Substitutions in a nanobody against an Acidovorax DUF6471 domain-containing protein

The target, a DUF6471 domain-containing protein from Acidovorax, or possibly one domain of it: MNSGSDDVNALARDQVRRALTAAKNDKRWGWQEVSELLTELGIDQTPNNLTTKQSRGAFKASDFLLLLRSMGVTQLDLSTLEIPGLAPATRKVEANKKARLTKPG

The starting binder, a 116-residue nanobody: QVQLVESGGGLVRTGGSLRLSCAASGSTSGLFFMKWYRQAPGLQREWIATIFRSGSLKYASSVEGRFTGSRENEETVYLYLNNLEPEDTAVYYCEVYILTTAEDYWGQGTQVTVSS

Here is the predicted structure of the unmutated complex.
């Protein structure tokens, strides 16, 4: 079971890496900006520590969420994480039950 | 809402100097950094300098040694452009990031023209 567990963890770590890379690229930030941002949030991390965590996909979940939110990310799409043995990502339950809302103008 | 006004641009001869300023106003609490960029005609916008709220300063290698950033206060920064060359001709822009709203703001730019 270790091989399968390692594969799934690697997929999840890759998703973490891609999410932060996308947020950083959207802002055109480097790791200095991320380090300064964490300091403003009371979290001391050097740029070197951050590059190590990024390469491993190993941020604390709380730090990861704070970073994304502080860079303006309000949605994280988990459908792009394909987990072997789990049903493929599908259409979400029809949240369109609120479809009685008409589109503005 | 945050407004940015760049000023101090103008026409200057090769070897001359200018001081650009960027003043932010409005809802500026949470201002995280102020950055300078420039864009010459037909080229992509180029990052020049960053002034963080912490006081940290960073410069692009293309201007290090000639350009100096400084901070007047939390809402106003300067960029001192020294030993100007025709290649420095561009519109210079300021960007601020407000941490509390996670939003960027840009100024309209100030033109710097360096004649030979």
């Amino acid at each position: 079971m270790n091989s399968g567990s390692d594969d799934v963890n690697a997929l999840a770590r890759d998703q973490v890496r891609r999410a932060l890379t996308a947020a950083k690229n959207d802002k055109r930030w480097g790791w200095q900006e991320v380090s300064e941002l964490l300091t403003e949030l009371g979290i001391d991390q050097t740029p070197n520590n951050l590059t190590t965590k990024q390469s491993r996909g190993a941020f604390k979940a709380s730090d990861f969420l704070l970073l994304l939110r502080s860079m303006g990310v309000t949605q994280l799409d988990l459908s792009t994480l394909e987990i072997p043995g789990l049903a493929p990502a599908t259409r979400k339950v029809e949240a369109n039950k609120k479809a009685r809302l008409t589109k503005p103008g | 809402q945050v407004q940015l006004v760049e000023s101090g641009g103008g026409l200057v001869r090769t070897g001359g100097s200018l001081r650009l300023s960027c003043a932010a106003s409005g809802s500026t609490s949470g201002l995280f950094f102020m950055k300078w960029y420039r864009q010459a005609p037909g080229l992509q916008r180029e990052w020049i300098a960053t002034i963080f709220r912490s006081g940290s300063l960073k410069y692009a290698s293309s201007v290090e040694g000639r350009f100096t950033g400084s901070r007047e206060n939390e809402e106003t920064v300067y960029l001192y452009l020294n030993n100007l060359e025709p290649e420095d001709t561009a519109v210079y822009y300021c960007e601020v990031y407000i941490l509390t709203t996670a939003e960027d703001y840009w100024g309209q730019g100030t033109q710097v023209t360096v004649s030979s």

The site is mostly helical. The target offers an acidic stretch of Glu33, Glu36 and Glu40 beside Gln32, nonpolar surface from Trp29 and Leu37, and a further patch formed by Lys27 and Arg69 through Gly72. Both chains are numbered sequentially, with no antibody scheme. All structures and binding outcomes here come from computation, and none has been measured.

In the starting binder, CDR1 lays Phe32 and Phe33 against target Trp29 and pairs Lys35 with target Glu33. CDR2 faces the acidic stretch, while CDR3 brings Tyr97 to target Lys27 and Trp29, and Leu99 to target Leu37. Each step modifies the working design, meaning the best sequence so far.

1. F52I + Y97R + A102V sends computed binding sharply down. In the working design, binder Phe52 rests against target Gln32, Glu33 and Glu36, and binder Tyr97 against target Lys27 and Trp29. Losing both rings and bringing a positive charge near that lysine could each hurt, but the variant has no reliable pose to confirm this.

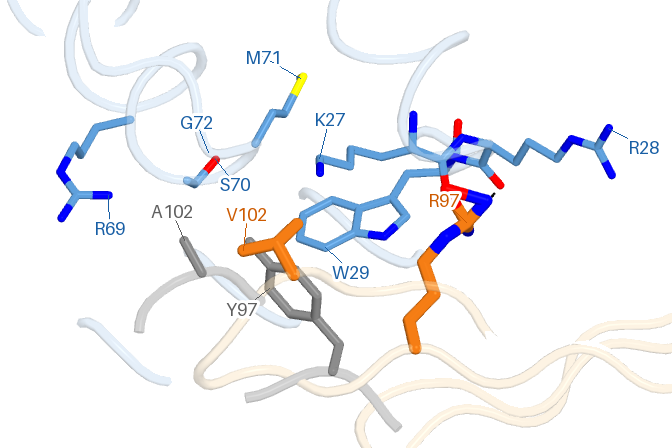
Y97R + A102V near target Lys27, Trp29 and Arg69 through Gly72, with old side chains gray, new ones orange and target residues blue. Only one of the repeated predictions is pictured each time, with dashes for its possible hydrogen bonds; the description keeps to bonds found in a majority of the models.

2. With T50V + F52W + Y97F, computed binding goes down. Binder Thr50 only grazes target Glu33, so the larger ring at binder position 52 and the missing hydroxyl at 97 seem likelier causes. The new contacts are uncertain, and the starting sequence stays in place.

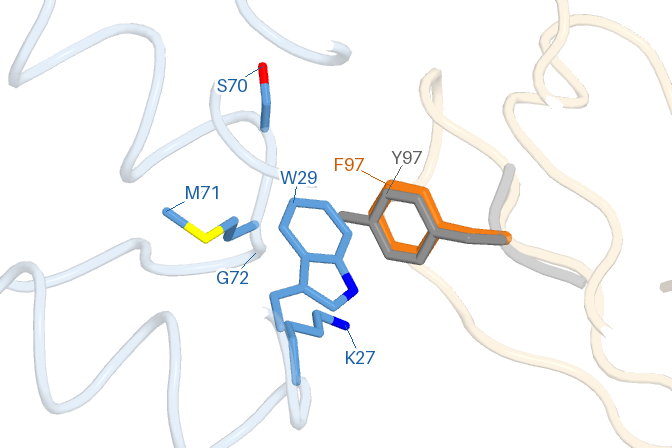
Y97F beside target Lys27, Trp29 and Ser70.

3. Computed binding falls steeply for F33R + Y97F. Binder Phe33 lies against target Trp29 and Glu33. Arginine might in principle pair with the glutamate, but it gives up a ring suited to the tryptophan. No dependable pose emerges, and the accompanying change at 97 may share the blame.

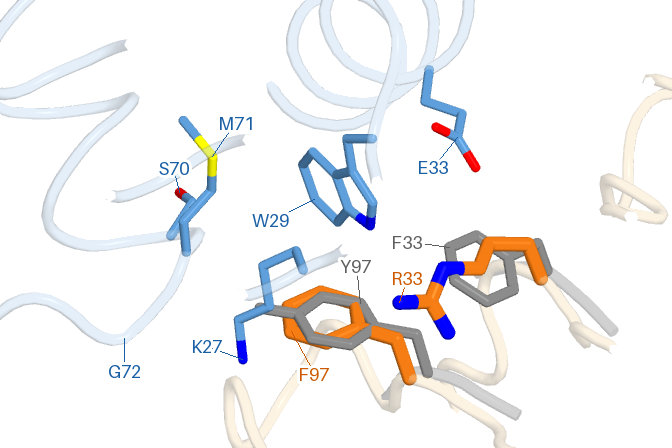
F33R + Y97F with target Lys27, Trp29 and Glu33.

4. F52Y + A102R lowers computed binding. Tyrosine keeps the ring that faces target Gln32, Glu33 and Glu36, whereas arginine replaces a small alanine that just brushes target Lys27 and Ser70 through Gly72. Bulk and positive charge may fit poorly there, although the pose is too uncertain to separate the substitutions.

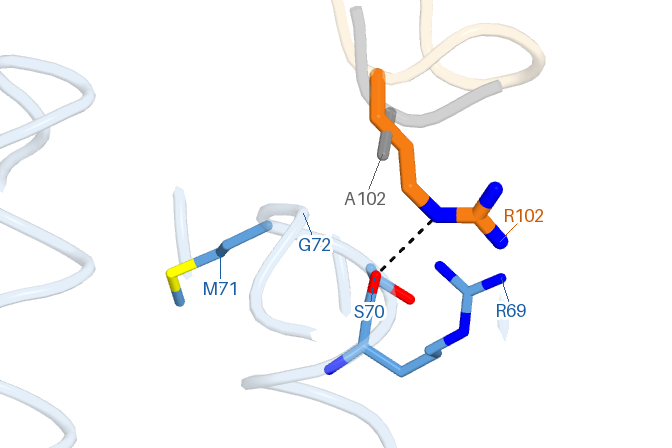
A102R next to target Arg69, Ser70, Met71 and Gly72.

5. After F33I + S54L + Y97G, computed binding is far down. The binder loses rings that meet target Trp29, along with the Ser54 hydroxyl that hydrogen bonds to target Glu36. The variant cannot be placed reliably, plausibly because all three CDRs give up contacts at once.

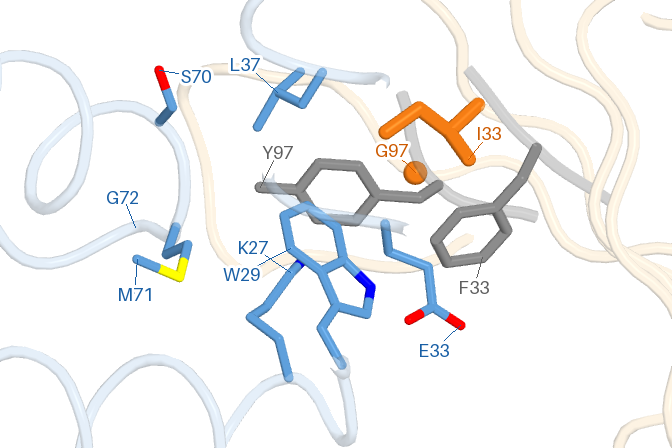
F33I + Y97G among target Lys27, Trp29, Glu33 and Leu37.

6. R53S + L99I raises computed binding, and both substitutions enter the working design. Binder Arg53 formed a salt bridge with target Glu40, and Ser53 offers a hydrogen bond instead. Binder Ile99 meets target Leu37 as leucine did, while binder Phe33 loses its contact with target Glu33. These contacts do not readily explain the gain, but the salt bridge appears dispensable.

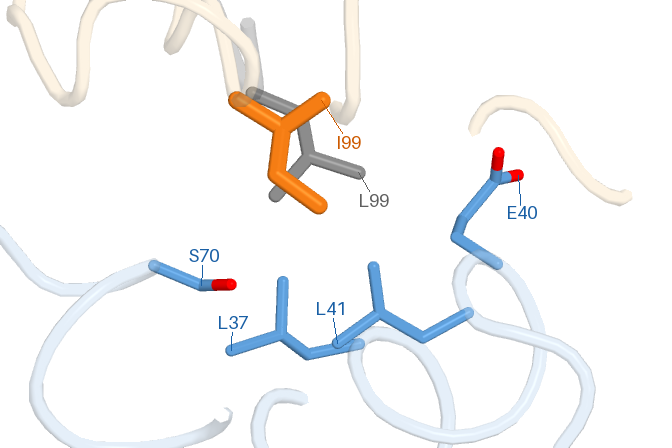
L99I beside target Leu37, Glu40, Leu41 and Ser70.

7. With F32L + S56R + D104S, computed binding goes up by a large margin, and all three are carried forward. Binder Leu32 keeps the phenylalanine's contacts with target Trp29, Glu36 and Leu37 but leaves Glu40. Binder Arg56 replaces serine's hydrogen bond to target Glu36 with a salt bridge and also lies against target Gln32. Binder position 104 gives up its salt bridge to target Lys27, and binder Phe33 regains target Glu33. A smaller residue at 32 may let CDR1 settle better, but this step isolates no single cause.

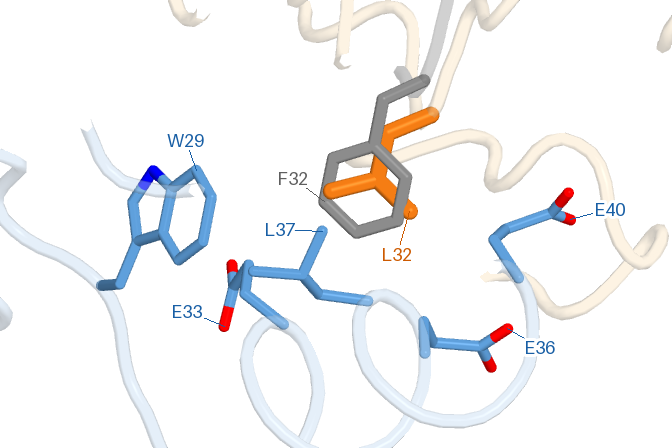
F32L with target Trp29, Glu33, Glu36, Leu37 and Glu40.

8. F52H + I99P brings a large drop in computed binding. Binder Ile99 now touches target Glu40 as well as Leu37, and proline would shorten that reach while constraining the CDR3 backbone. Histidine puts a smaller, more polar ring at 52. Either could be responsible, as the variant has no trustworthy pose.

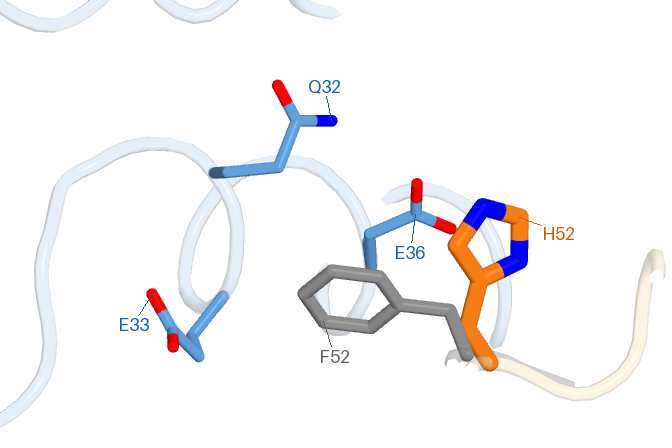
F52H, overlaid on the working design's pose, near target Gln32, Glu33 and Glu36.

9. Computed binding holds about level with R56S + T100G, so the working design is unchanged. Binder Ser56 returns to hydrogen bonding with target Glu36, giving up arginine's salt bridge and its contact with target Gln32. Binder position 100 has no lasting contact before or after. This suggests that the gain in step 7 owes more to F32L or D104S than to the arginine.

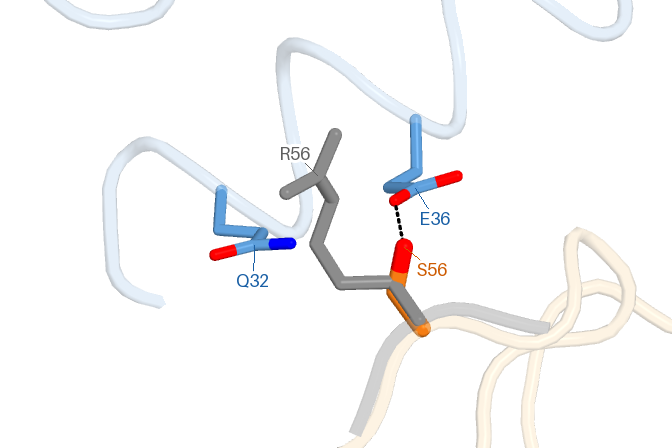
R56S beside target Gln32 and Glu36.

10. For F52H + Y97M + A102T, computed binding goes far down. In the working design, binder Tyr97 now also hydrogen bonds to the backbone of target Ser70, and the backbone of binder Ala102 bonds to target Lys27. Methionine supplies neither tyrosine's ring nor its hydroxyl, and threonine may crowd position 102. With histidine also present and the pose unresolved, these remain guesses.

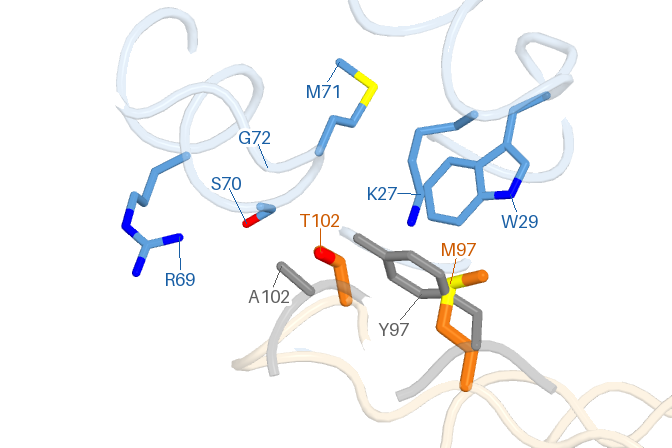
Y97M + A102T near target Lys27, Trp29 and Ser70.

11. F33V + F52M + Y97N cuts computed binding heavily. Each substitution removes a binder ring, and together those rings cover the target from Lys27 and Trp29 across to Glu36. The replacements probably cannot supply the same broad, flat surface, though their contacts cannot be assigned.

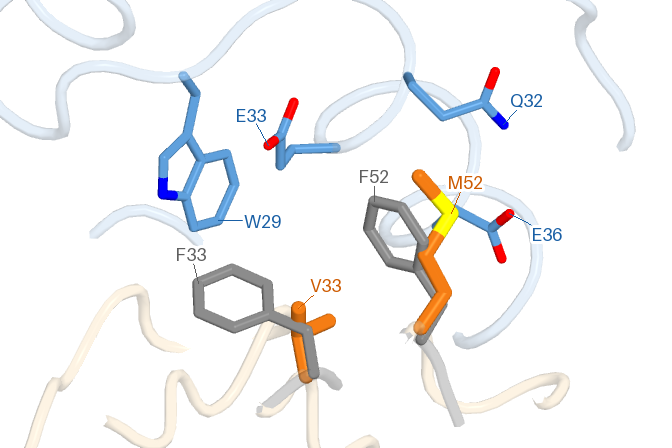
F33V + F52M, placed on the working design's pose, with target Trp29, Gln32, Glu33 and Glu36.

12. Computed binding goes up with F52Y + K58D, and the pair joins the working design. Binder Tyr52 covers target Gln32, Glu33 and Glu36 as phenylalanine did. Binder Asp58 only skims target Gln32, where lysine made fuller contact, and binder Arg56 loses its salt bridge to target Glu36. The contacts leave the gain unexplained. Since tyrosine is accepted here, A102R becomes the likelier cause of the loss in step 4, although the surrounding sequence differs.

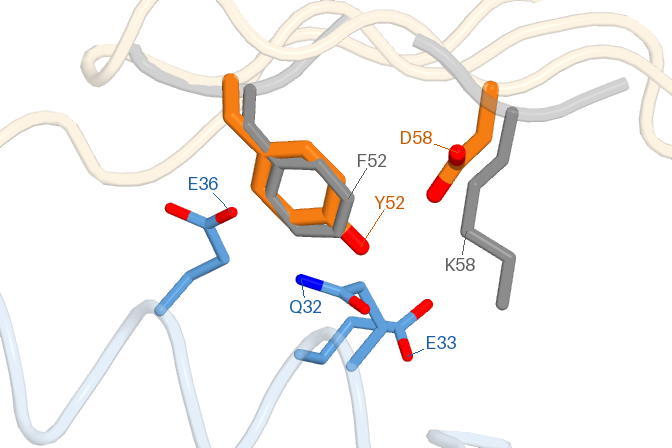
F52Y + K58D facing target Gln32, Glu33 and Glu36.

13. With F33Y + R56L + I99F, computed binding drops sharply. The binder gains a hydroxyl near target Trp29 and Glu33, and a bulky ring where Ile99 meets target Leu37 and Glu40. Crowding at either spot is plausible, but no settled pose shows it. Step 9 suggests that losing Arg56 matters little in itself, though leucine there could have its own cost.

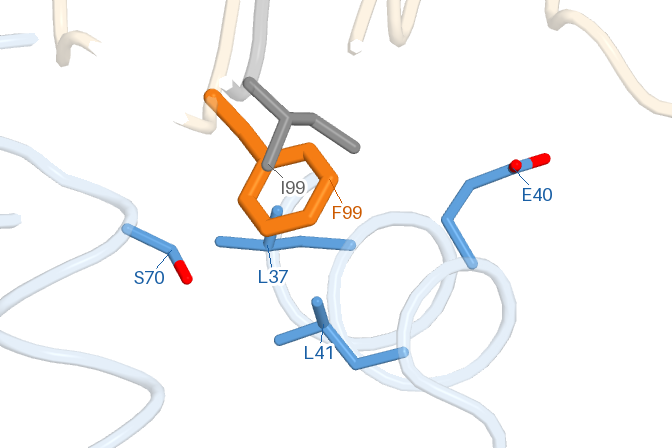
I99F, superimposed on the working design's pose, beside target Leu37, Glu40 and Leu41.

14. Y52R + S53K + R56N takes computed binding far down. The charges do pair: binder Arg52 forms salt bridges with target Glu33 and Glu36, and binder Lys53 with target Glu40. However, binder Asn56 lets go of target Gln32, and binder Ser54 loses its hydrogen bond to target Glu36. CDR1 contacts also shift, with binder Leu32 leaving target Trp29 and Glu36 for Glu40. The added salt bridges apparently fail to repay the lost ring and the disturbed fit around it.

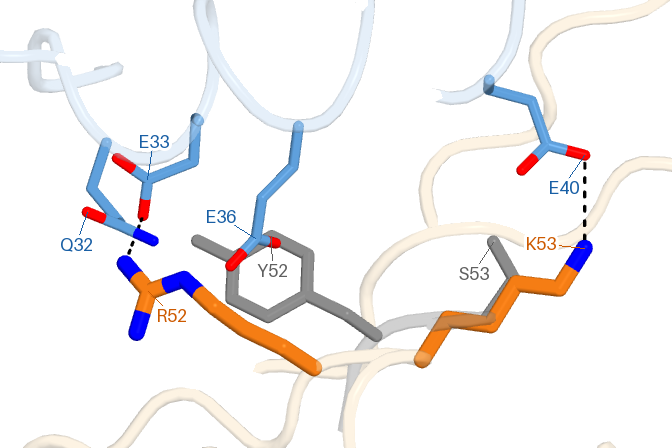
Y52R + S53K with target Gln32, Glu33, Glu36 and Glu40.

15. A steep fall in computed binding follows L32K + Y97L. Lysine brings a charge to where binder Leu32 meets the nonpolar side chains of target Trp29 and Leu37. Leucine at 97 stays hydrophobic but cannot make tyrosine's hydrogen bond to target Ser70. Both are plausible costs, and the variant's placement is unreliable.

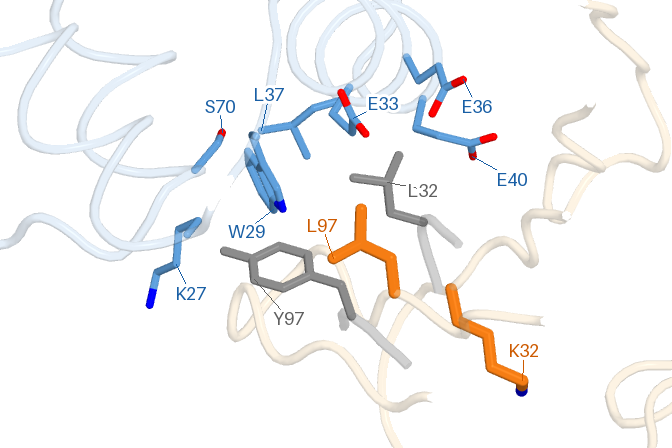
L32K + Y97L among target Lys27, Trp29, Glu36 and Leu37.

16. Y52D + Y97F drives computed binding far down. Aspartate replaces a binder ring with a negative charge facing target Glu33 and Glu36, where repulsion is likely. Phenylalanine keeps the ring at 97 but lacks the hydroxyl that reaches the backbone of target Ser70. No firm pose is available to weigh one against the other.

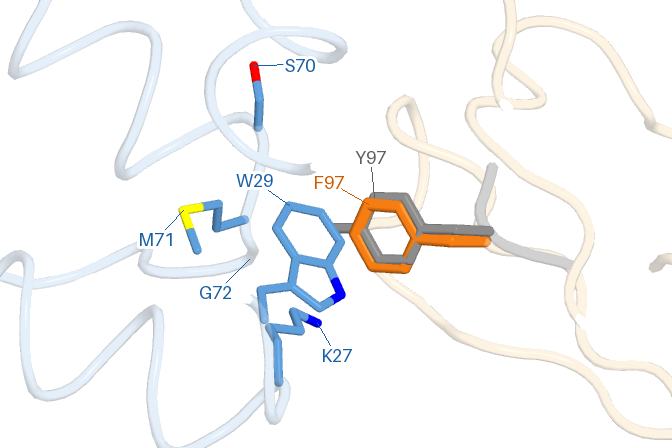
Y97F, laid over the working design's pose, near target Lys27, Trp29 and Ser70.

17. Computed binding is much lower with I99N + A102Q. Binder Asn99 only brushes target Leu37 and Ser70, whereas isoleucine sat against Leu37 and Glu40. Binder Gln102 keeps the backbone bond to target Lys27 and adds hydrogen bonds to the backbone of target Arg69 and Ser70. Meanwhile, binder Tyr97 switches its hydrogen bond from target Ser70 to Lys27. The new polar contacts seem not to compensate for the lost nonpolar packing.

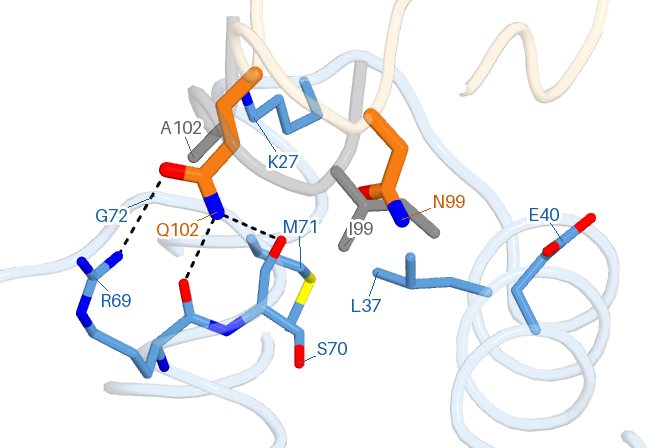
I99N + A102Q with target Lys27, Leu37, Glu40, Arg69 and Ser70.

18. With F33L + Y97V + I99Y, computed binding goes sharply down. The binder loses rings beside target Trp29 and gains one at target Leu37, where the variant carrying phenylalanine also fared badly. The pose is uncertain, but the result suggests that hydrophobic side chains need the appropriate shape at each position.

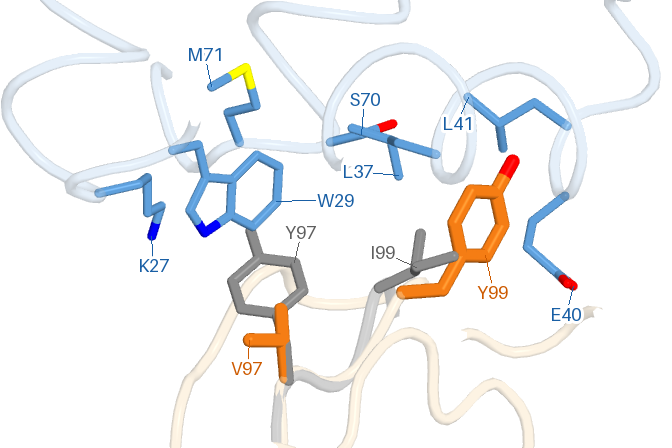
Y97V + I99Y, set on the working design's pose, near target Lys27, Trp29, Leu37 and Glu40.

The best design overall is the one from step 12. It carries F32L + F52Y + R53S + S56R + K58D + L99I + D104S, its computed binding is far above that of the start, and its interface is predicted with confidence.

Its sequence: QVQLVESGGGLVRTGGSLRLSCAASGSTSGLLFMKWYRQAPGLQREWIATIYSSGRLDYASSVEGRFTGSRENEETVYLYLNNLEPEDTAVYYCEVYIITTAESYWGQGTQVTVSS

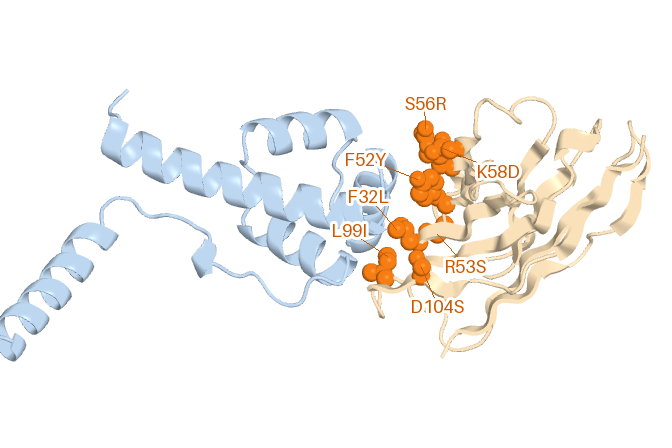
The whole final complex, with the target pale blue, the binder pale orange and side chains that differ from the start as orange spheres.

The predictions favor a binder that covers target Trp29 and Leu37 with Phe33, Tyr97 and medium-sized aliphatic side chains, namely Leu32 and Ile99. Every variant that replaces binder Phe33 or Tyr97 loses computed binding, even with a closely related ring, although each also carries other substitutions. The hydrogen bond from Tyr97 to the backbone of target Ser70 may explain the preference for tyrosine. At binder position 102, all variants with something larger than alanine fare worse.

Along the acidic stretch, the predictions favor tyrosine or phenylalanine at binder position 52, with Ser53 and Ser54 hydrogen bonding to target Glu40 and Glu36, respectively. Binder Lys35 keeps its salt bridge to target Glu33 but is never varied, and binder position 56 appears to accept serine or arginine.

The changes to avoid in the binder, with the caution that none is tested alone, are charge at 32, 33 or 52, and proline, asparagine or an aromatic ring at 99. Although the site is acidic, the modelled interface favors keeping its close packing over trading it for extra salt bridges or hydrogen bonds.